Designing a minibinder against a PIN domain-containing protein

A phenylalanine on a loop, close to a strand that offers backbone hydrogen bonds, is the landmark of this site on a PIN domain-containing protein from Alphaproteobacteria.

The target sequence: MPNWIVAERAYDLPRNIALLDTNVLIALANPRDGNHEHTVGALDLGEYNWAVPHACLIEAWNMLVGRERRTDLAYALMQWVLTPGQVILVGDAIEPVSAAHTYSQAFKIDLVDASLIDLATRISRECGMHPAVQIATYDTGDFVRFFGRADLSFNVYDMLNTSSTADTD

The starting design, a 78-residue minibinder: MKKYFFAYIGWERVDGKRILHFDFLAIREDDDGNLTELPVADPVTVTIDDDADDDVVLRVVSEVKEKYRRRAREILRR

Here is the predicted structure of the unmutated complex.
């Protein structure tokens, strides 16, 4: 049996799962990303069982190939994801796409973010995760504004990077 | 030397209020690979009205993050 997770087997998931947002995957894959070193170190710390949502992987691939013009990095990312024991690959059922579309229209957010919120909520509820599944991201605002919305259950792991130029001295 | 800063941001609903939870983690890794967790703050909670809109939630989160990011940068600078 491969070491990946199918929604109907959610009760076999390890505890302390964090879903990796697209921007985390890109930061990991691209050595020139300002968050690269921080992301590599964070994933090595072992505090969470890192999970890669299928939609985020596809989006990261498309951005690396299309926008970054770095097909080599897209291949390296895919090889990392498919290497046994690195991460958990999650979420590709058709019904989650339909729910993500509904959230995207209702909340005016892109489809990948909507699918991530839906996936985190489904895992949290179906597996009885307490605390709820976390979304690991550098773009916290995309997610925290939905805290307390009906039918959503997720938390956020803010990847934060003190090396960021966003702060001034 | 390597430096890491993270924030767990969670929420719960209690008695018609939303309670936001923040737990900040700063870690220093020396050249030998030894990890030291540095205290940035005790866990932080902020209570907001259950009917607060998205902009209120975003502002509260942004303000708390900025305060403790500055604190973490000072602590990790050593």
């Amino acid at each position: 049996m491969p070491n990946w997770i199918v929604a109907e087997r959610a009760y076999d998931l390890p505890r302390n799962i964090a879903l990796l947002d697209t921007n985390v995957l890109i930061a990991l894959a691209n050595p020139r990303d300002g968050n690269h070193e921080h992301t590599v170190g964070a994933l090595d710390l072992g505090e969470y069982n890192w999970a890669v949502p299928h939609a985020c992987l596809i989006e990261a691939w498309n951005m690396l190939v299309g926008r970054e013009r770095r097909t080599d990095l897209a291949y390296a990312l895919m090889q990392w994801v498919l290497t046994p024991g690195q991460v958990i690959l999650v979420g590709d059922a058709i019904e989650p796409v339909s729910a993500a579309h509904t959230y995207s229209q209702a909340f005016k957010i892109d489809l990948v973010d909507a699918s991530l919120i839906d996936l985190a909520t489904r895992i949290s509820r179906e597996c009885g995760m307490h605390p709820a599944v976390q979304i690991a991201t550098y773009d916290t605002g995309d997610f925290v504004r939905f805290f307390g919305r009906a039918d959503l259950s997720f938390n956020v792991y803010d990847m934060l990077n003190t090396s960021s130029t966003a702060d001034t001295d | 030397m390597k430096k890491y800063f993270f924030a767990y941001i969670g929420w719960e609903r209690v008695d018609g209020k939303r309670i936001l939870h923040f737990d900040f983690l700063a870690i220093r890794e020396d050249d030998d690979g030894n990890l030291t967790e540095l205290p940035v703050a005790d866990p932080v909670t902020v209570t907001i009205d259950d009917d607060a809109d998205d902009d209120v939630v975003l502002r509260v989160v942004s303000e708390v993050k900025e305060k403790y990011r500055r604190r973490a940068r000072e602590i990790l600078r050593r």

Every structure and binding outcome here is a model's prediction, not a laboratory measurement.

That landmark is the target's Phe147, and the binder's first strand pairs with the nearby target strand at Val156 and Asp158. Each mutant carries substitutions in the binder and is compared with the parent sequence, the best design so far.

What happens with leucine 20 to valine and phenylalanine 24 to leucine? These second-strand residues only graze the target's Phe147 and Leu160, respectively. By the model, the mutant is far less likely to bind. It has no reliable placement, and such faint original contacts do not explain why.

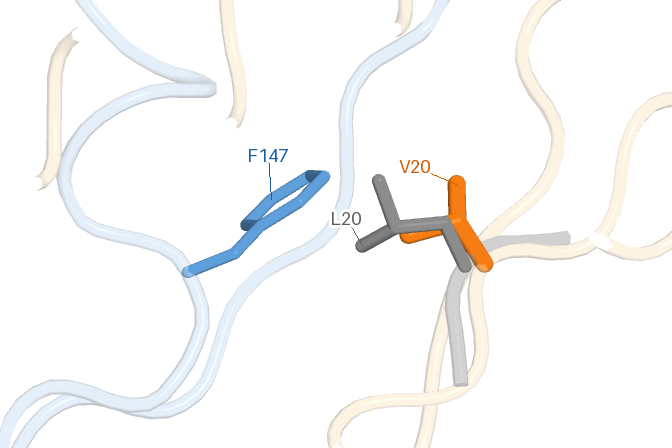
Leucine 20 to valine, laid onto the parent's pose near target Phe147, with the old side chain gray, the new one orange and the target blue. Here and below, any dashes link polar atoms that lie close in one sampled model; the text goes by what most predictions agree on, which may be fewer bonds.

How about phenylalanine 6 to glutamate with valine 57 to methionine? First-strand Phe6 rests against the target's His38, Ala42, Leu45, Tyr157 and Met159, and helical Val57 against its Arg145. The predicted chance of binding is about the same, so the parent sequence stays. Glu6 keeps the contact with target Tyr157 but approaches the target's like-charged Glu47, while Met57 only skims the surface. New packing by the binder's Tyr4, Ala7 and Ile9 may compensate.

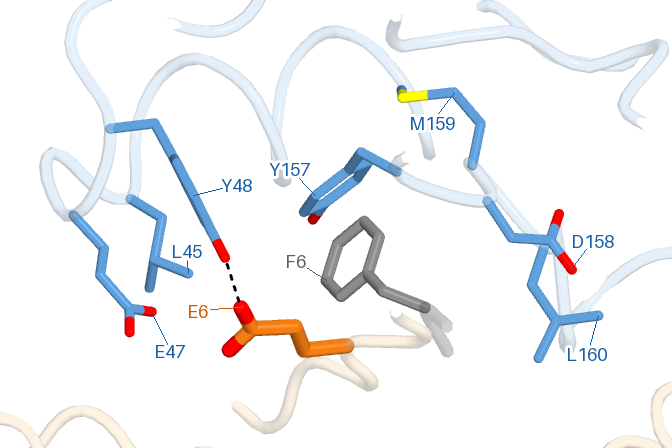
Phenylalanine 6 to glutamate, near target Leu45, Glu47 and Tyr157.

What follows from phenylalanine 5 to tyrosine and isoleucine 9 to leucine? On the first strand, Phe5 touches the target's Leu160 and Thr162, while Ile9 packs against its Val144 and Phe147 and pairs backbones with its Val156. Binding becomes far less likely, by the model. No dependable complex emerges; perhaps leucine, which branches differently, fits that hydrophobic patch poorly, though either substitution could be responsible.

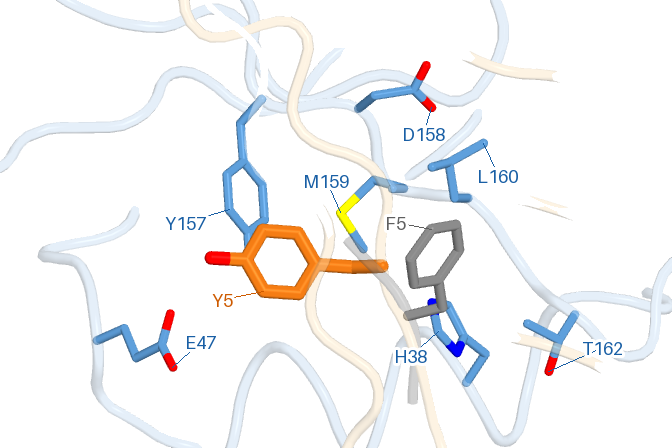
Phenylalanine 5 to tyrosine, laid onto the parent's pose near target His38, Leu160 and Thr162.

What do arginine 69 to histidine and arginine 73 to tyrosine do? Both helix arginines form salt bridges with the target's Asp167. The model rates this mutant less likely to bind. His69 brushes target Thr162 and Thr165, and Tyr73 lies against target Ala166. Losing both positive charges near an aspartate is a plausible cause.

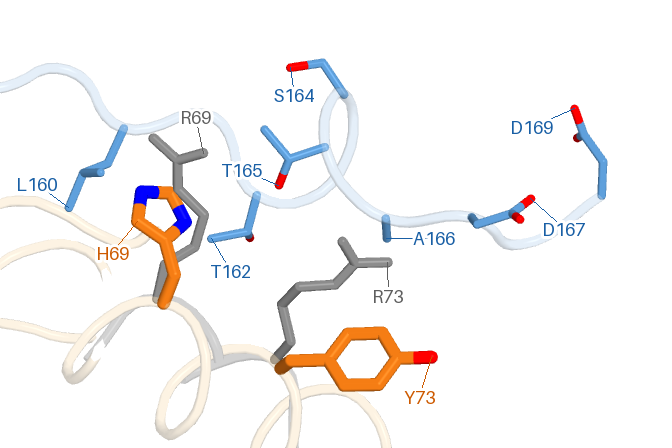
Arginine 69 to histidine and arginine 73 to tyrosine, near target Thr162, Ala166 and Asp167.

What comes of tyrosine 4 to glutamate, phenylalanine 6 to serine and isoleucine 9 to valine? Tyr4 leans on the target's His38 and Gly41, Phe6 on the patch around its Tyr157, and Ile9 on its Val144 and Phe147. This mutant is far less likely to bind, by the model. Its placement is uncertain, possibly because the pairing strand sheds too much hydrophobic surface at once.

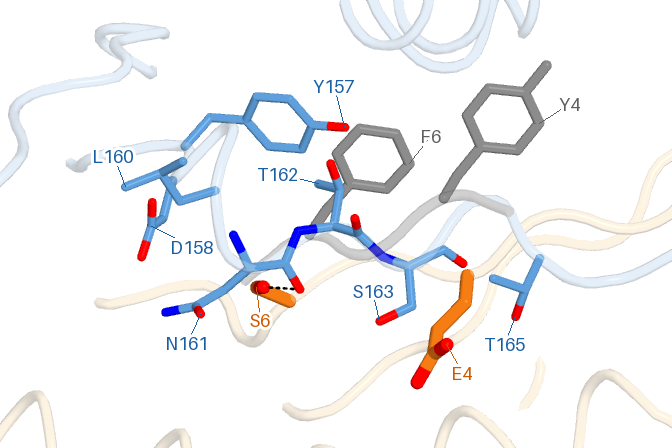
Phenylalanine 6 to serine and tyrosine 4 to glutamate, with target Tyr157, Asp158 and Leu160.

How does tyrosine 4 to proline fare with lysine 65 to arginine? Tyr4 meets the target helix at His38 and Gly41, while helical Lys65 hydrogen-bonds to target Thr140 and forms a salt bridge with target Asp158. The modelled likelihood of binding falls sharply. No trustworthy arrangement is found. Proline may distort the strand here, or arginine's broader tip may not fit where lysine's does.

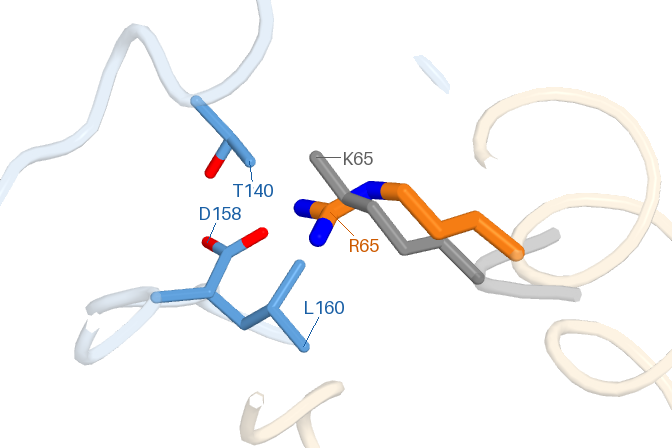
Lysine 65 to arginine, laid onto the parent's pose near target Thr140 and Asp158.

And leucine 35 to alanine with arginine 69 to lysine? Third-strand Leu35 touches the target's Leu45, and Arg69 pairs with its Asp167. The model finds binding about as likely as before, and the parent sequence is kept. Ala35 scarcely reaches Leu45, and Lys69 trades the salt bridge for packing against target Leu160. Neither original contact seems essential.

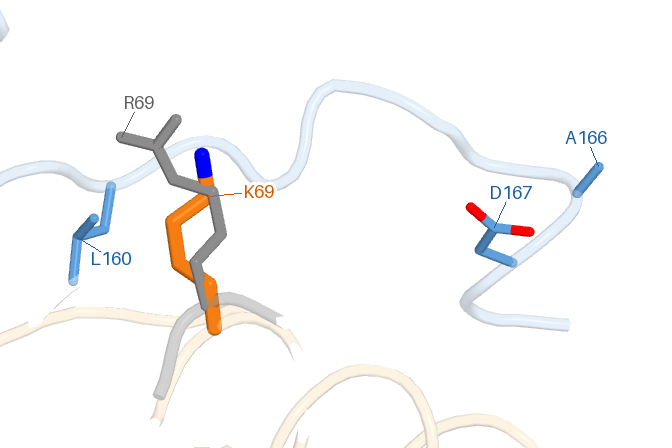
Arginine 69 to lysine, near target Leu160 and Asp167.

What is the effect of tryptophan 11 to tyrosine and leucine 58 to alanine? First-strand Trp11 covers the target's Phe147 and Gly148 and hydrogen-bonds to its Phe154 backbone; helical Leu58 touches its Gly141 and Arg145. Binding is less likely, by the model. Tyr11 keeps the packing but loses the bond to Phe154, and Ala58 no longer reaches Gly141. The smaller side chains probably fill this region less well.

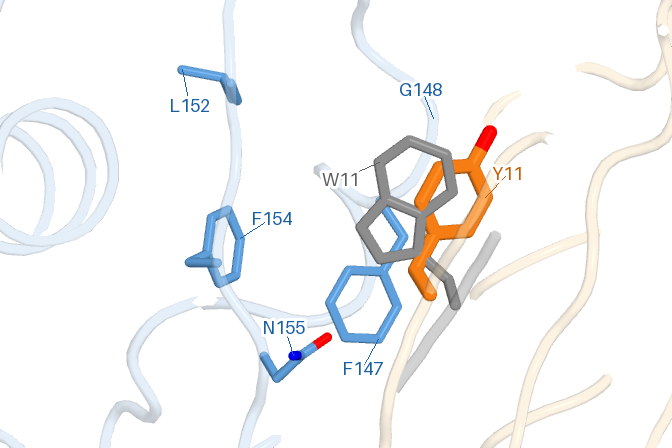
Tryptophan 11 to tyrosine, near target Phe147, Gly148 and Phe154.

Where do isoleucine 9 to glutamine, valine 61 to isoleucine and lysine 65 to glutamine lead? Ile9 and helical Val61 share the target's Val144, and Lys65 engages its Thr140 and Asp158. The model judges the mutant far less likely to bind. It cannot place the binder with confidence. A polar amide on a hydrophobic patch and the loss of Asp158's charge partner are both suspects.

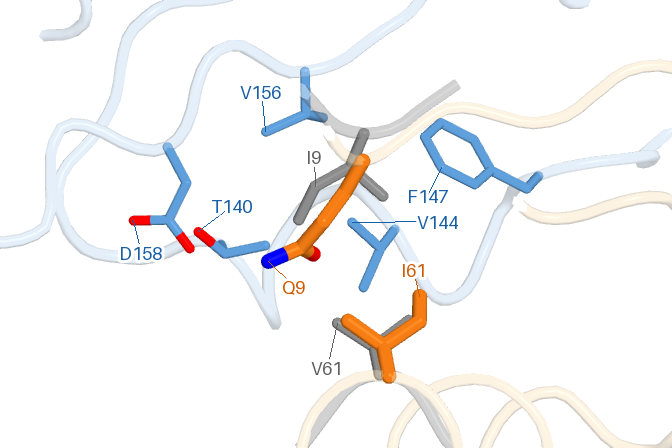
Isoleucine 9 to glutamine and valine 61 to isoleucine, laid onto the parent's pose near target Val144 and Phe147.

What about isoleucine 9 to alanine, leucine 25 to proline and aspartate 54 to tyrosine? Ile9 sits on the target's Val144 and Phe147, Leu25 grazes its Glu47, and helical Asp54 touches its Arg145 and forms a salt bridge with its Arg149. Predicted binding is far less likely. No clear complex forms in the model, and lost packing, a proline within the second strand or the missing charge could each contribute.

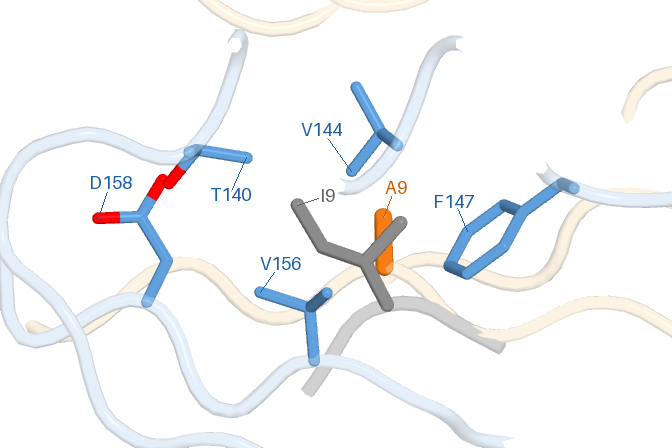
Isoleucine 9 to alanine, laid onto the parent's pose near target Val144, Phe147 and Val156.

What results from tyrosine 8 to lysine, phenylalanine 24 to leucine and aspartate 54 to glutamate? First-strand Tyr8 contacts the target's Gln134 and Asn155, Phe24 skims its Leu160, and Asp54 pairs with its Arg149. By the model, this mutant is more likely to bind, and it becomes the parent sequence. Lys8 hydrogen-bonds to target Tyr48 and lies against both that ring and target Tyr157. Glu54 forms its salt bridge with target Arg145, while Leu24 stays marginal. Long, flexible side chains may reach better partners, though no substitution can be credited alone. Leu24's presence here also casts suspicion on Val20 in the first mutant.

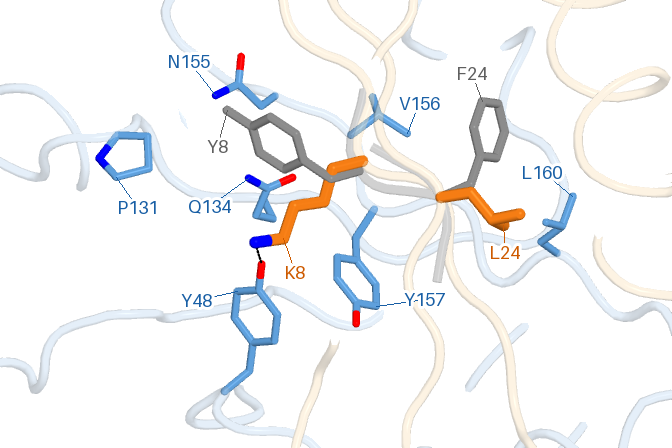
Tyrosine 8 to lysine and phenylalanine 24 to leucine, near target Tyr48, Tyr157 and Leu160.

How do alanine 7 to phenylalanine, arginine 18 to glutamine and alanine 72 to lysine play out? Ala7 pairs backbones with the target's Asp158, second-strand Arg18 hydrogen-bonds to its Phe147 backbone, and helical Ala72 touches its Thr162. The mutant is far less likely to bind, says the model. Phe7 and Lys72 keep the old contacts, but Gln18 loses its hydrogen bond, and the binder's Lys8 leaves target Tyr48 for target Glu47. Those losses may account for the drop.

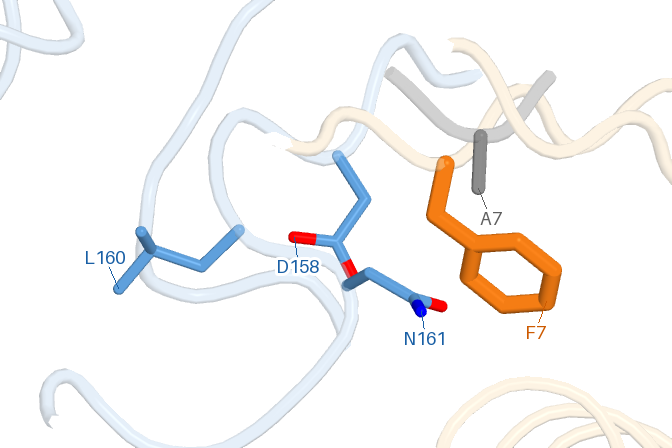
Alanine 7 to phenylalanine, near target Asp158, Leu160 and Asn161.

What does isoleucine 9 to valine do alongside lysine 65 to glutamate? Ile9 packs against the target's Val144 and Phe147, and Lys65 offsets the charge of its Asp158. The computed chance of binding drops steeply. There is no reliable structure to inspect, but glutamate would be expected to repel Asp158, and valine may underfill the patch.

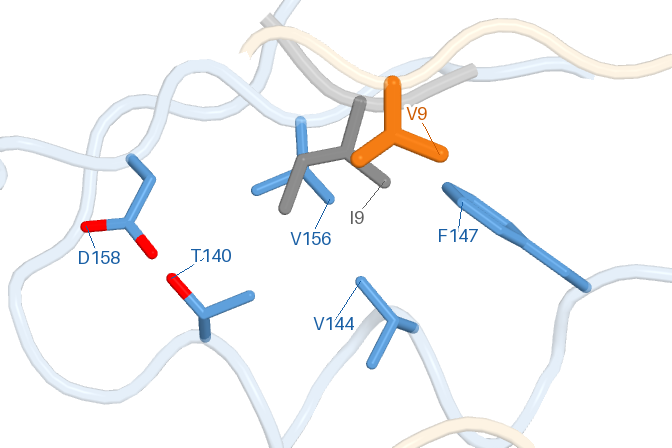
Isoleucine 9 to valine, laid onto the parent's pose near target Val144 and Phe147.

What happens on the third strand with leucine 35 to valine and leucine 38 to glutamate? Leu35 now only brushes the target's Asp44 and Leu45, and Leu38 has no lasting target contact. The model finds the mutant more likely to bind, so both substitutions carry forward. Val35 and the binder's Glu29 settle against target Leu45, while the binder's Glu38 has no steady partner. Valine's preference for strands may help, as might a more polar surface.

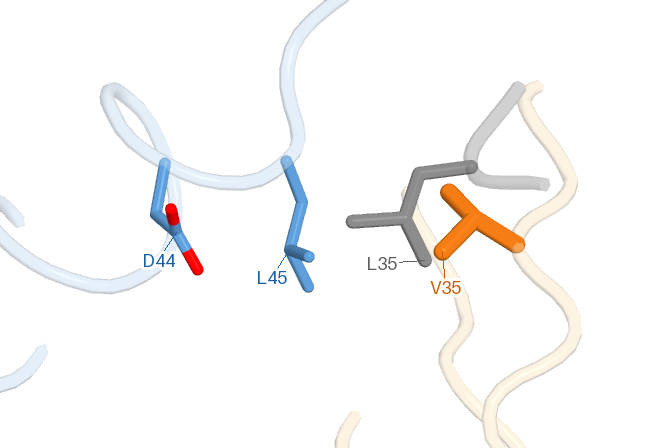
Leucine 35 to valine, near target Asp44 and Leu45.

How does phenylalanine 5 to isoleucine combine with isoleucine 9 to histidine? Phe5 touches the target's Thr162 and bonds through its backbone to target His38; Ile9 covers target Val144 and Phe147. Binding is far less likely, by the model. The binder shifts, Ile5 loses the bond to His38, and His9 gives up Val144 while hydrogen-bonding to target Asp158. A polar ring seems a poor replacement on this hydrophobic patch, although its effect is not isolated.

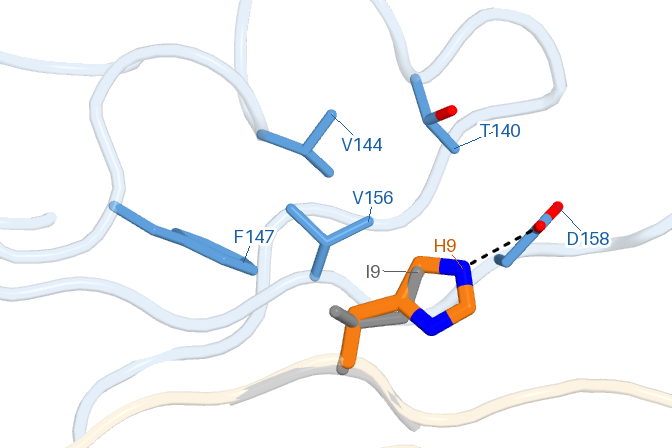
Isoleucine 9 to histidine, near target Val144, Phe147 and Asp158.

What of tyrosine 4 to arginine and arginine 13 to proline? Tyr4 lies against the target's His38, Gly41 and Leu45, and first-strand Arg13 hydrogen-bonds to its Gly148 backbone. The predicted likelihood of binding is essentially unchanged, and the parent sequence stands. Arg4 stretches along target Glu37, His38 and Gly41, while Pro13 makes no steady contact. Arginine's long stem may stand in for the ring, and the Gly148 bond appears dispensable.

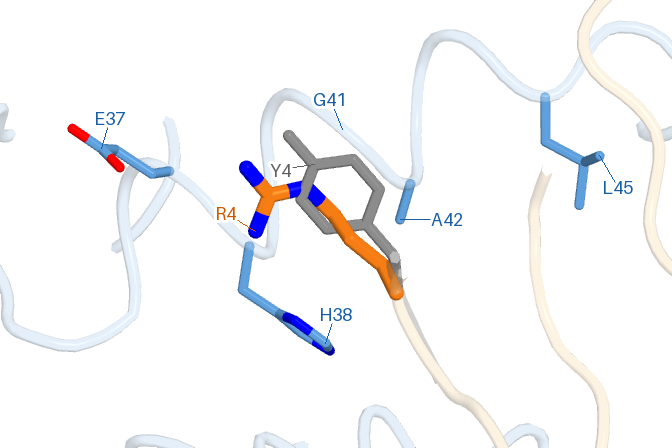
Tyrosine 4 to arginine, near target Glu37, His38 and Gly41.

What do glycine 10 to tyrosine and glutamate 29 to tyrosine bring? First-strand Gly10 hardly meets the target's Phe147 and Asn155, and second-strand Glu29 rests on its Leu45. The model makes this mutant less likely to bind. Tyr10 packs against Asn155, but Tyr29 only grazes target Asp44, and the binder's Tyr4 also leaves Leu45. Reduced cover of that leucine may contribute, though the contacts do not settle it.

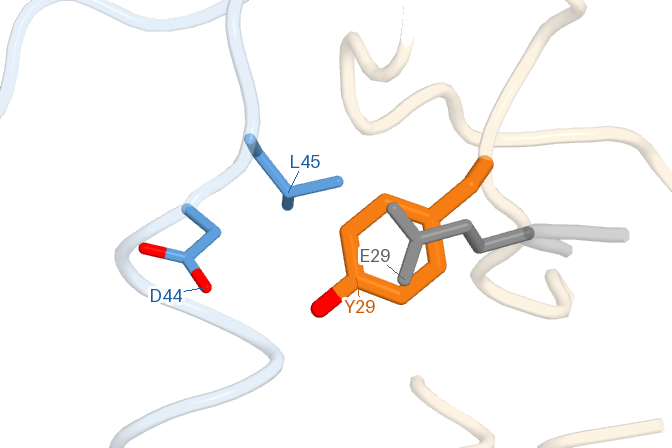
Glutamate 29 to tyrosine, near target Asp44 and Leu45.

How do phenylalanine 5 to proline and threonine 45 to serine fare? Phe5 touches the target's Thr162 and makes a backbone bond to its His38; the binder's fourth-strand Thr45 has no regular target contact. By the model, the mutant is more likely to bind, and it becomes the parent sequence. Pro5 keeps the His38 bond, presumably through its carbonyl, and Ser45 stays out of contact. The binder's Lys65 regains its hydrogen bond to target Thr140, and its Leu76 meets target Thr162. Proline may hold the backbone in a useful shape, but the two substitutions are not tested separately.

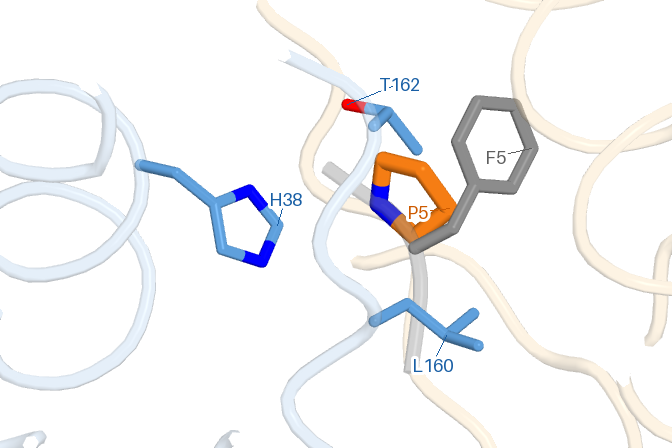
Phenylalanine 5 to proline, near target His38, Leu160 and Thr162.

That mutant is the best design overall, carrying Pro5, Lys8, Leu24, Val35, Glu38, Ser45 and Glu54. By the model it is far more likely to bind than the starting design, and its interface is confidently predicted.

The final sequence: MKKYPFAKIGWERVDGKRILHFDLLAIREDDDGNVTEEPVADPVSVTIDDDADEDVVLRVVSEVKEKYRRRAREILRR

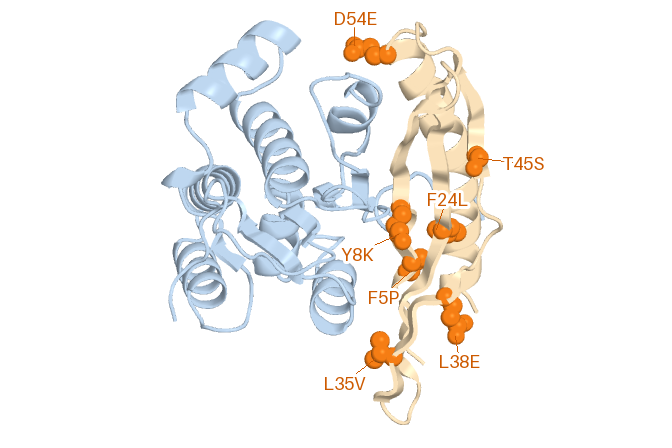
The whole final complex, with the target pale blue, the binder pale orange and side chains that differ from the start as orange spheres.

The predictions favor a binder strand that pairs with the target's Val156 and Asp158 through positions 9 and 7, with hydrophobic side chains gathered over the target's Val144 and Phe147. On the binder, that means isoleucine at 9 and tryptophan at 11, supported by Leu20, Leu58 and Val61. They also favor lysine at 65 for the target's Thr140 and Asp158, and arginine at 18 for its Phe147 backbone. Every mutant that replaces Ile9 or Lys65 is far less likely to bind by the model, even when the swap is conservative, although each carries other substitutions too.

Around this core, the predictions favor valine at binder position 35 against the target's Leu45, glutamate at 54 beside its Arg145, and proline at 5, each adopted along with other changes. Binder positions 4, 6 and 13 tolerate some variation. The changes to avoid, by the same predictions, are a smaller, polar or differently branched residue at 9, any replacement of Lys65, trimming the side chains around the target's Phe147, and removing the positive charges at 69 and 73 together.